# Mutations of a minibinder against a nucleoplasmin-like domain

The target is a nucleoplasmin-like domain-containing protein from Mesangiospermae.

Target sequence: MEFWGIEVKPGETVKCEPGDDKYLHLSQASLGESKKDKGNESVPVYLKFDDKQLVIGTLSADKCPQITYDLVFEKEFELSHSWKKGSVFFVGYKTEIPDEGYPF

Starting binder, a 78-residue minibinder: SERAELERQRRALMAFVRANGNDPGMRAVVEEELRIFVRSVARRGSEAARRTLERFGRELARFSPDLYRVFERYLRAQ

Co-folded model of the target and the binder:
Amino acid sequence: MEFWGIEVKPGETVKCEPGDDKYLHLSQASLGESKKDKGNESVPVYLKFDDKQLVIGTLSADKCPQITYDLVFEKEFELSHSWKKGSVFFVGYKTEIPDEGYPF
Amino acid sequence: SERAELERQRRALMAFVRANGNDPGMRAVVEEELRIFVRSVARRGSEAARRTLERFGRELARFSPDLYRVFERYLRAQ
Repeated sequence: MEFWGIEVKPGETVKCEPGDDKYLHLSQASLGESKKDKGNESVPVYLKFDDKQLVIGTLSADKCPQITYDLVFEKEFELSHSWKKGSVFFVGYKTEIPDEGYPF
Repeated sequence: SERAELERQRRALMAFVRANGNDPGMRAVVEEELRIFVRSVARRGSEAARRTLERFGRELARFSPDLYRVFERYLRAQ
């Protein structure tokens, strides 16, 4: 089991790769520090996977500063958000895919 | 680089801890993330890993002495 965490800056899209023979578990998203008051704006969090873009939650400093996930990926995906005042941080972990079933 | 990757991990975890570390409903999740972080970073055995754990420990102690004790316990178990 290996810690995984990234920062996604305003306007940034980050490609996340589990890596060969690994699952990436996305556990949490949280608002980071802002340059000013965080405010009360809604911050959609976007996931792009298999050419589909989904909203996987909406953060806000006053109501929902973090979201808990139980999402598991075996191939690449992209994360982004709409917050202009600061970064959104994602944490989780990687596990190895069991290799015993099929040696070819 | 290893240093840059470890710094990203430290910042992400510390932001998560600041957002959630005083929420009793999140305590078990916060402790598990600390355990995963300590275990994965300490196993590197590098100077960059050591410095990252020291810096994170100082930040955590300022935020929550209680969570620092949990982190320190995990660190000693390595």

All structures and outcomes described here are computational predictions, and none has been measured in an experiment.

Trial 1. L13->V leaves the binder with weaker predicted binding than the starting design. L13 sits in the binder's first helix and rests against F3, an aromatic residue on a strand of the target. With valine in its place, the complex cannot be modelled with confidence, so the new contacts are unknown. Valine is shorter than leucine and less favorable in a helix, and either property could weaken the support for F3. The starting design remains the parent sequence, the one on which the next mutation is made.

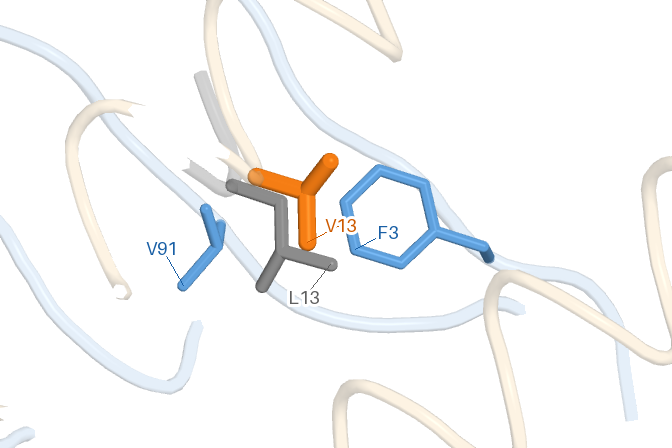
L13->V on the binder is shown near target F3 and V91, with the old side chain in gray, the new one in orange and the target's residues in blue. Here and below, any dashes link polar atoms that lie close in one sampled model; the description keeps to bonds found in a majority of the models.

Trial 2. Due to E33->M, the predicted interaction is reinforced. E33, in the binder's second helix, only grazes target F3, S27, V91 and G92, whereas methionine settles against F3, V91 and G92. This patch is largely nonpolar and offers little to compensate a carboxylate for the water it would shed. The gain probably comes from replacing that charge with a flexible, hydrophobic side chain of similar length. E33->M enters the parent sequence.

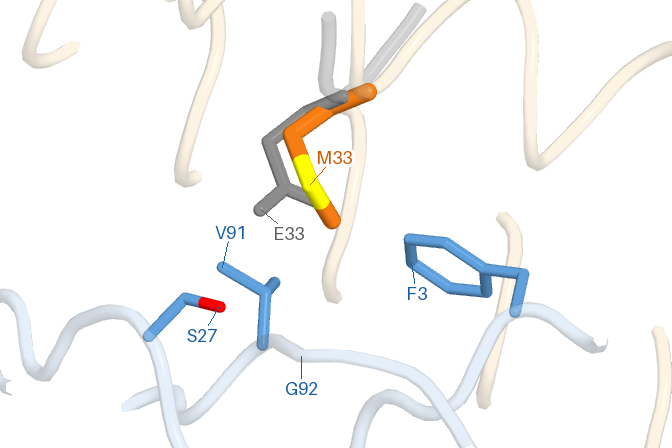
E33->M on the binder is shown with target F3, S27, V91 and G92.

Trial 3. The complex formed by the target and the binder bearing R11->V and A12->M is predicted to be much looser than with the parent sequence. In the first helix, R11 forms a salt bridge with target E7, and A12 lies against target G5 and I6. V11 makes no lasting contact with the target. M12 spreads over F3, G5, I6, E7 and F89, while binder M33 loses its contact with target V91. The larger residue may displace the binder from its close fit, but that effect cannot be separated from the loss of the salt bridge. Neither mutation is kept.

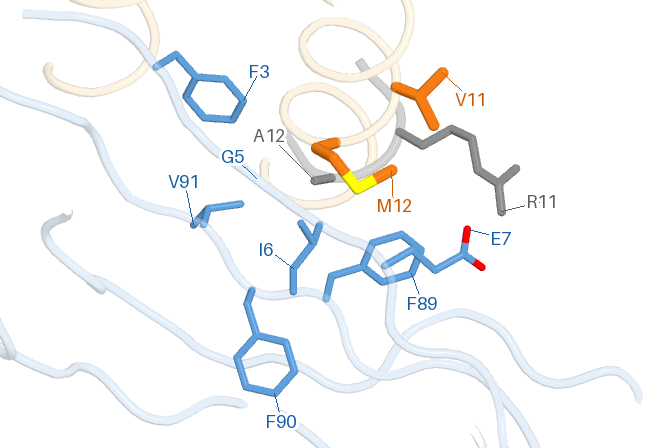
R11->V and A12->M on the binder are shown with target F3, G5, I6, E7 and F89 to V91.

Trial 4. Together, R8->F and A12->G leave the binder far weaker in the prediction. In the parent, R8 of the first helix only brushes target G5, while A12 fits against G5 and I6. The variant yields no reliable binding arrangement. Glycine removes the methyl group that meets the target and tends to destabilize helices, and phenylalanine puts a bulky ring at the interface's edge. Either could be responsible, and the parent sequence stands.

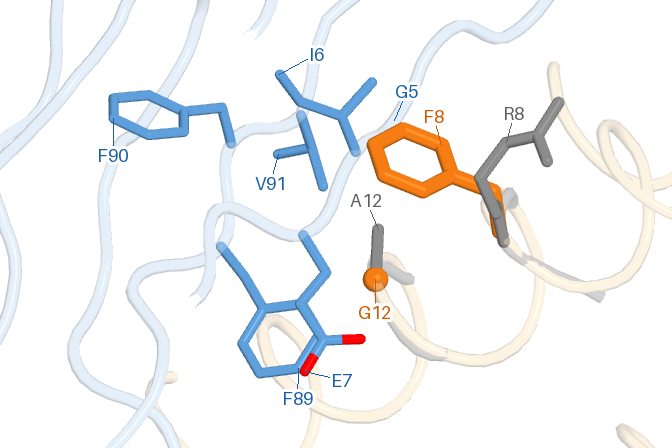
R8->F and A12->G are shown with the variant laid onto the parent's pose, beside target G5, I6, E7 and F89 to V91.

Trial 5. Due to I36->R, the modelled interaction is undermined. I36, in the second helix, contacts target M1, F3 and Y93. Arginine still reaches M1 and Y93 but no longer meets F3. Its long aliphatic stem can apparently stand in for part of the isoleucine, but a compact, uncharged side chain seems better suited to this hydrophobic cluster. I36 is retained.

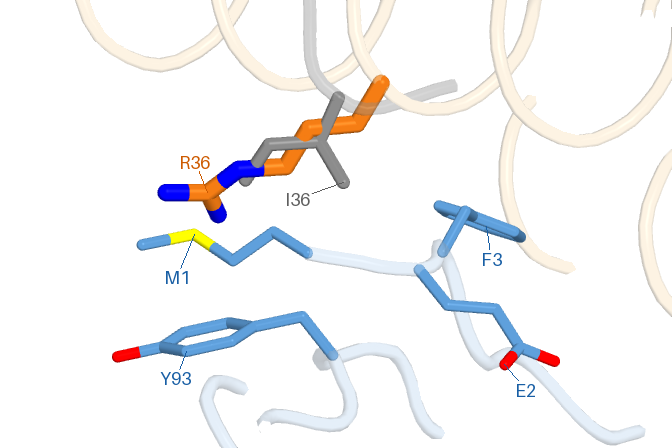
I36->R on the binder is shown with target M1, E2, F3 and Y93.

Trial 6. The complex with the binder bearing L13->M is predicted to be tighter than with the parent sequence. Methionine contacts target F3, as leucine does, and binder S40 in the second helix now also rests against F3. An unbranched, flexible side chain may adapt better to the ring and allow both helices to close around it. Together with the valine result in trial 1, this suggests that reach and shape matter here as well as hydrophobicity. L13->M is carried forward alongside E33->M.

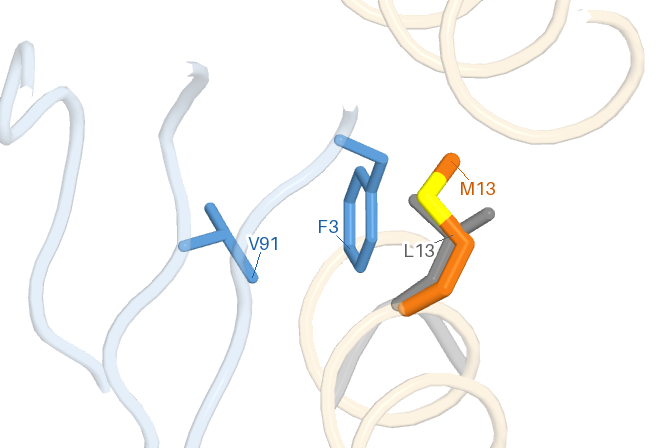
L13->M on the binder is shown with target F3 and V91.

Trial 7. R11->N combined with A12->L leaves the binder with much weaker predicted binding. The parent has the R11 salt bridge to target E7 and the close fit of A12 against target G5 and I6, but the variant's placement is too uncertain for contacts to be assigned. Asparagine is neutral and cannot form the salt bridge, and leucine needs far more room than alanine. The pattern resembles trial 3, and again the two effects are confounded. Both mutations are dropped.

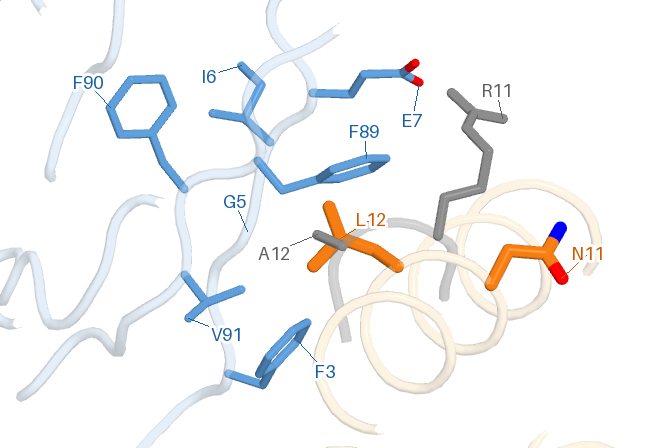
R11->N and A12->L on the binder are shown with target F3, G5, I6, E7 and F89 to V91.

Trial 8. Due to F16->W, the predicted interaction is severely undermined. F16, in the first helix, lies against target Q28 and V91. Tryptophan keeps these contacts and adds a hydrogen bond to Q28, so the contacts alone do not account for the loss. One possibility is that the larger indole strains a site that fits a phenyl ring well. The parent sequence keeps F16.

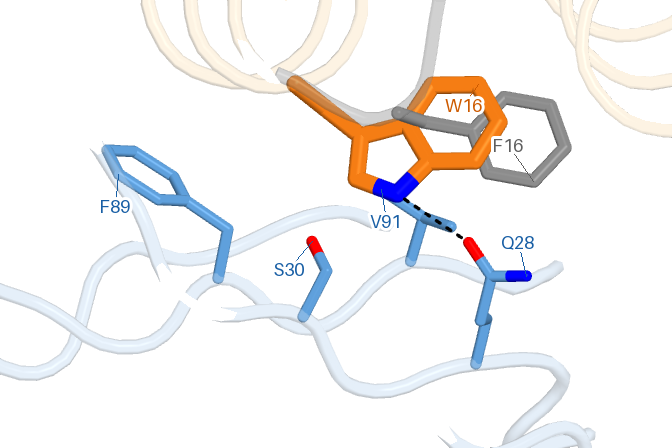
F16->W on the binder is shown with target Q28, S30, F89 and V91.

Trial 9. The complex with the binder bearing R11->L and F37->V is expected to be looser than with the parent sequence. L11 gives up the salt bridge and makes only glancing contact with target E7 and F89. In the second helix, V37 still touches target F3, though with a smaller side chain than F37. Lost charge pairing and thinner coverage of F3 are both plausible causes. Every variant so far that replaces R11 fares worse, but each also carries another mutation. The parent sequence is unchanged.

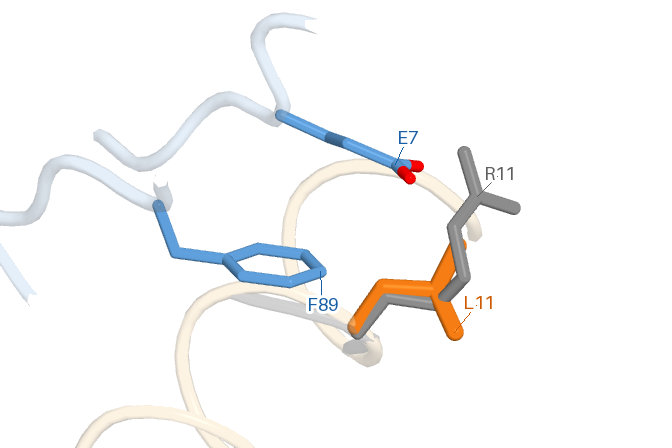
R11->L on the binder is shown with target E7 and F89.

Trial 10. N20->F leaves the binder a much weaker one by prediction. N20, in the first helix, forms a hydrogen bond with target Q28. Phenylalanine loses that bond and instead lies across Q28, S30 and Q66. These target side chains are all polar, so the ring probably shields groups that need hydrogen-bond partners while offering them none. The wider contact brings no net benefit, and N20 stays.

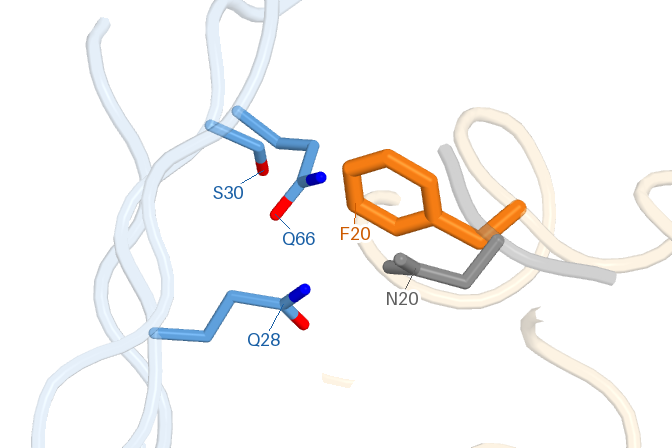
N20->F on the binder is shown with target Q28, S30 and Q66.

Trial 11. Due to S40->M, the computed interaction is greatly weakened. S40 sits against target E2 and F3 and forms a hydrogen bond with the backbone of F3. Methionine keeps the contacts with E2 and F3 but loses the hydrogen bond. The small serine hydroxyl appears to anchor the second helix to the target's strand, a role that a longer, nonpolar side chain cannot fill. The mutation is not adopted.

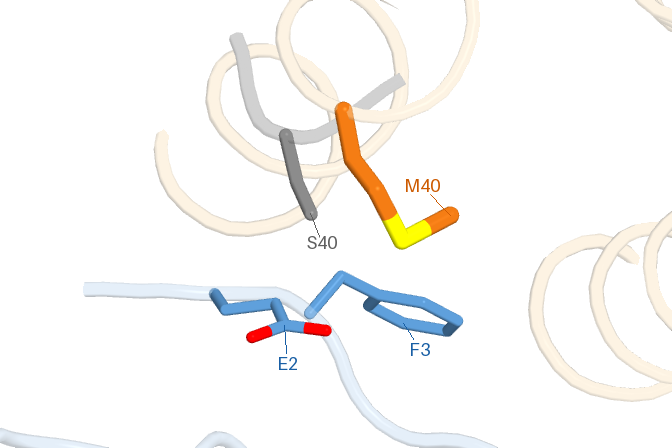
S40->M on the binder is shown with target E2 and F3.

Trial 12. The complex with the binder bearing M13->Y and S40->Y is predicted to be far looser than with the parent sequence. M13 and S40 both contact target F3 in the parent, from different helices. No dependable model of the variant complex emerges. Two large rings probably crowd F3, and although tyrosine has a hydroxyl, it lies too far from the helix to substitute readily for that of serine. The contribution of each mutation is unresolved, and neither is kept.

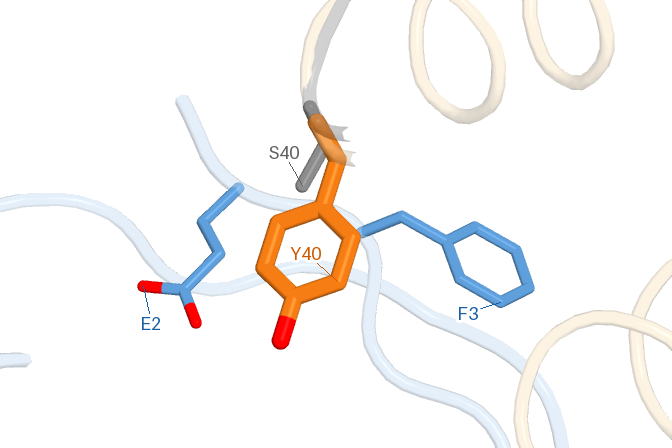
S40->Y is shown with the variant laid onto the parent's pose, beside target E2 and F3.

Trial 13. M26->A leaves the binder with lower predicted affinity. M26, in the second helix, touches target Q66 in the starting design but only skims Q28 and T68 in the current parent. Alanine has no persistent contact with the target. So small a change in contacts explains the result only weakly; methionine may add some peripheral coverage or support the binder's own fold. M26 is retained.

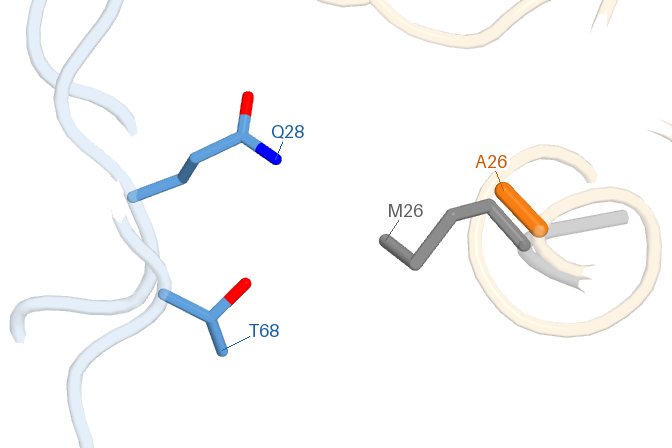
M26->A on the binder is shown with target Q28 and T68.

Trial 14. Due to Q9->E and V29->E, the predicted interaction is strongly reinforced. E9, in the first helix, lies against target F3 just as Q9 does. Position 29, in the second helix, makes no consistent target contact as either valine or glutamate. Elsewhere, binder I36 regains the contact with target Y93 seen in earlier designs. These differences do not explain a gain of this size. The glutamates might stabilize the arginine-rich binder or subtly shift its helices, but neither mutation can be credited individually. Both enter the parent sequence.

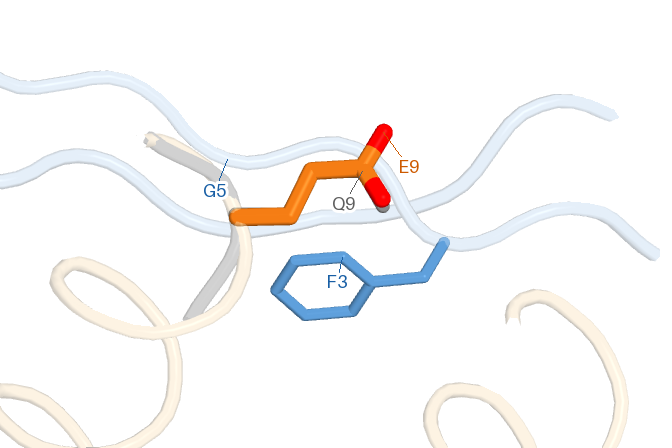
Q9->E on the binder is shown with target F3 and G5.

Trial 15. The complex with the binder bearing M13->F and S40->F is expected to be much looser than with the parent sequence. F13 still contacts target F3, and F40 still contacts target E2 and F3, but the hydrogen bond to the F3 backbone disappears. Binder E5 is also no longer close to the like-charged target E2, yet any relief of repulsion is evidently insufficient. The loss is consistent with the importance of S40 in trial 11, although F13 may contribute. The parent sequence is kept.

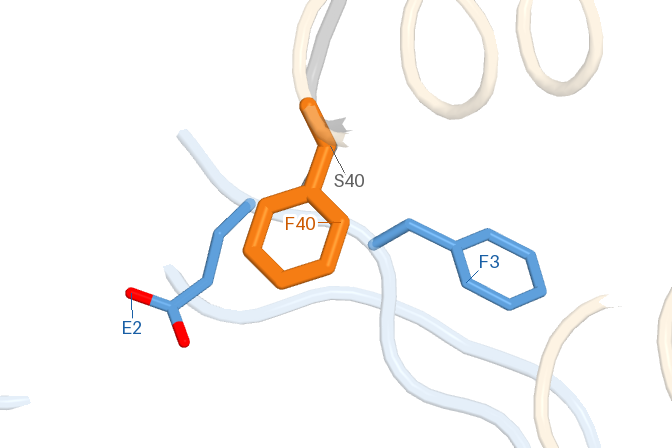
S40->F on the binder is shown with target E2 and F3.

Trial 16. M13->Y together with S40->M leaves the binder far weaker in the prediction. In the parent, M13 and S40 flank target F3 and the serine bonds to its backbone; the variant cannot be positioned on the target with any certainty. S40->M alone causes a large loss on an earlier parent, so it may be sufficient here, and the effect of tyrosine at position 13 remains unknown. Neither mutation is carried forward.

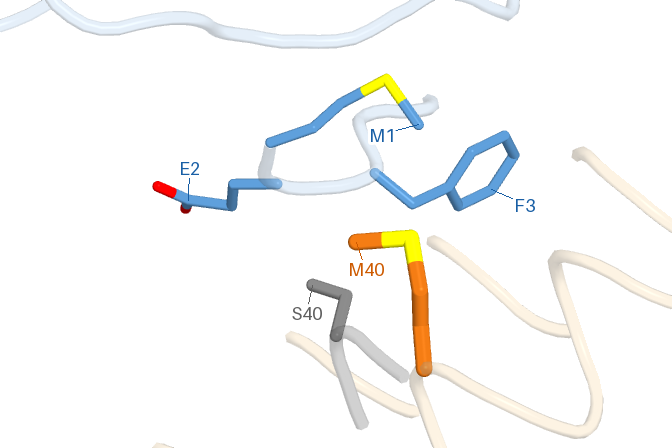
S40->M on the binder is shown with target M1, E2 and F3.

The best design overall is the one from trial 14, which carries Q9->E, L13->M, V29->E and E33->M. Its interface is modelled with confidence, and it is predicted to bind far better than the starting design.

Final binder: SERAELERERRAMMAFVRANGNDPGMRAEVEEMLRIFVRSVARRGSEAARRTLERFGRELARFSPDLYRVFERYLRAQ

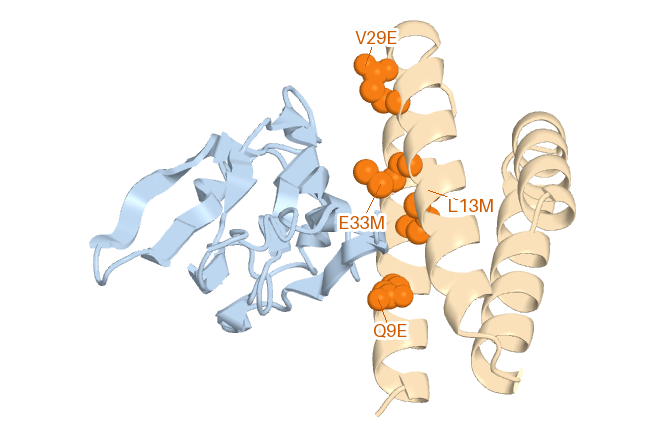
The whole final complex is shown with the target in pale blue, the binder in pale orange and the side chains that differ from the start as orange spheres.

The predictions favor a binder that surrounds target F3 with well-fitted, mostly hydrophobic side chains from both helices. On the binder, methionine is preferred at positions 13 and 33, the latter also covering target G92. I36 links F3 with target M1 and Y93, and F37 adds to the enclosure. Binder F16 suits the surface at target Q28 and V91, while the small A12 and A15 lie against G5 and I6 and against F89, respectively. Glutamates at binder positions 9 and 29 are favored as a pair, for reasons the contacts leave open.

Around this core, the predictions favor specific polar partners: binder S40 for the backbone of target F3, N20 for target Q28 and, on evidence from paired mutations only, R11 for target E7. They disfavor bulky replacements for S40 or N20, tryptophan at 16, glutamate at 33, arginine at 36, and shortening to valine at 13 or alanine at 26. Every variant that replaces A12 also fares poorly, though none changes it alone. Against this target, added contact area does not appear to help when it costs a polar anchor or crowds a site that already fits.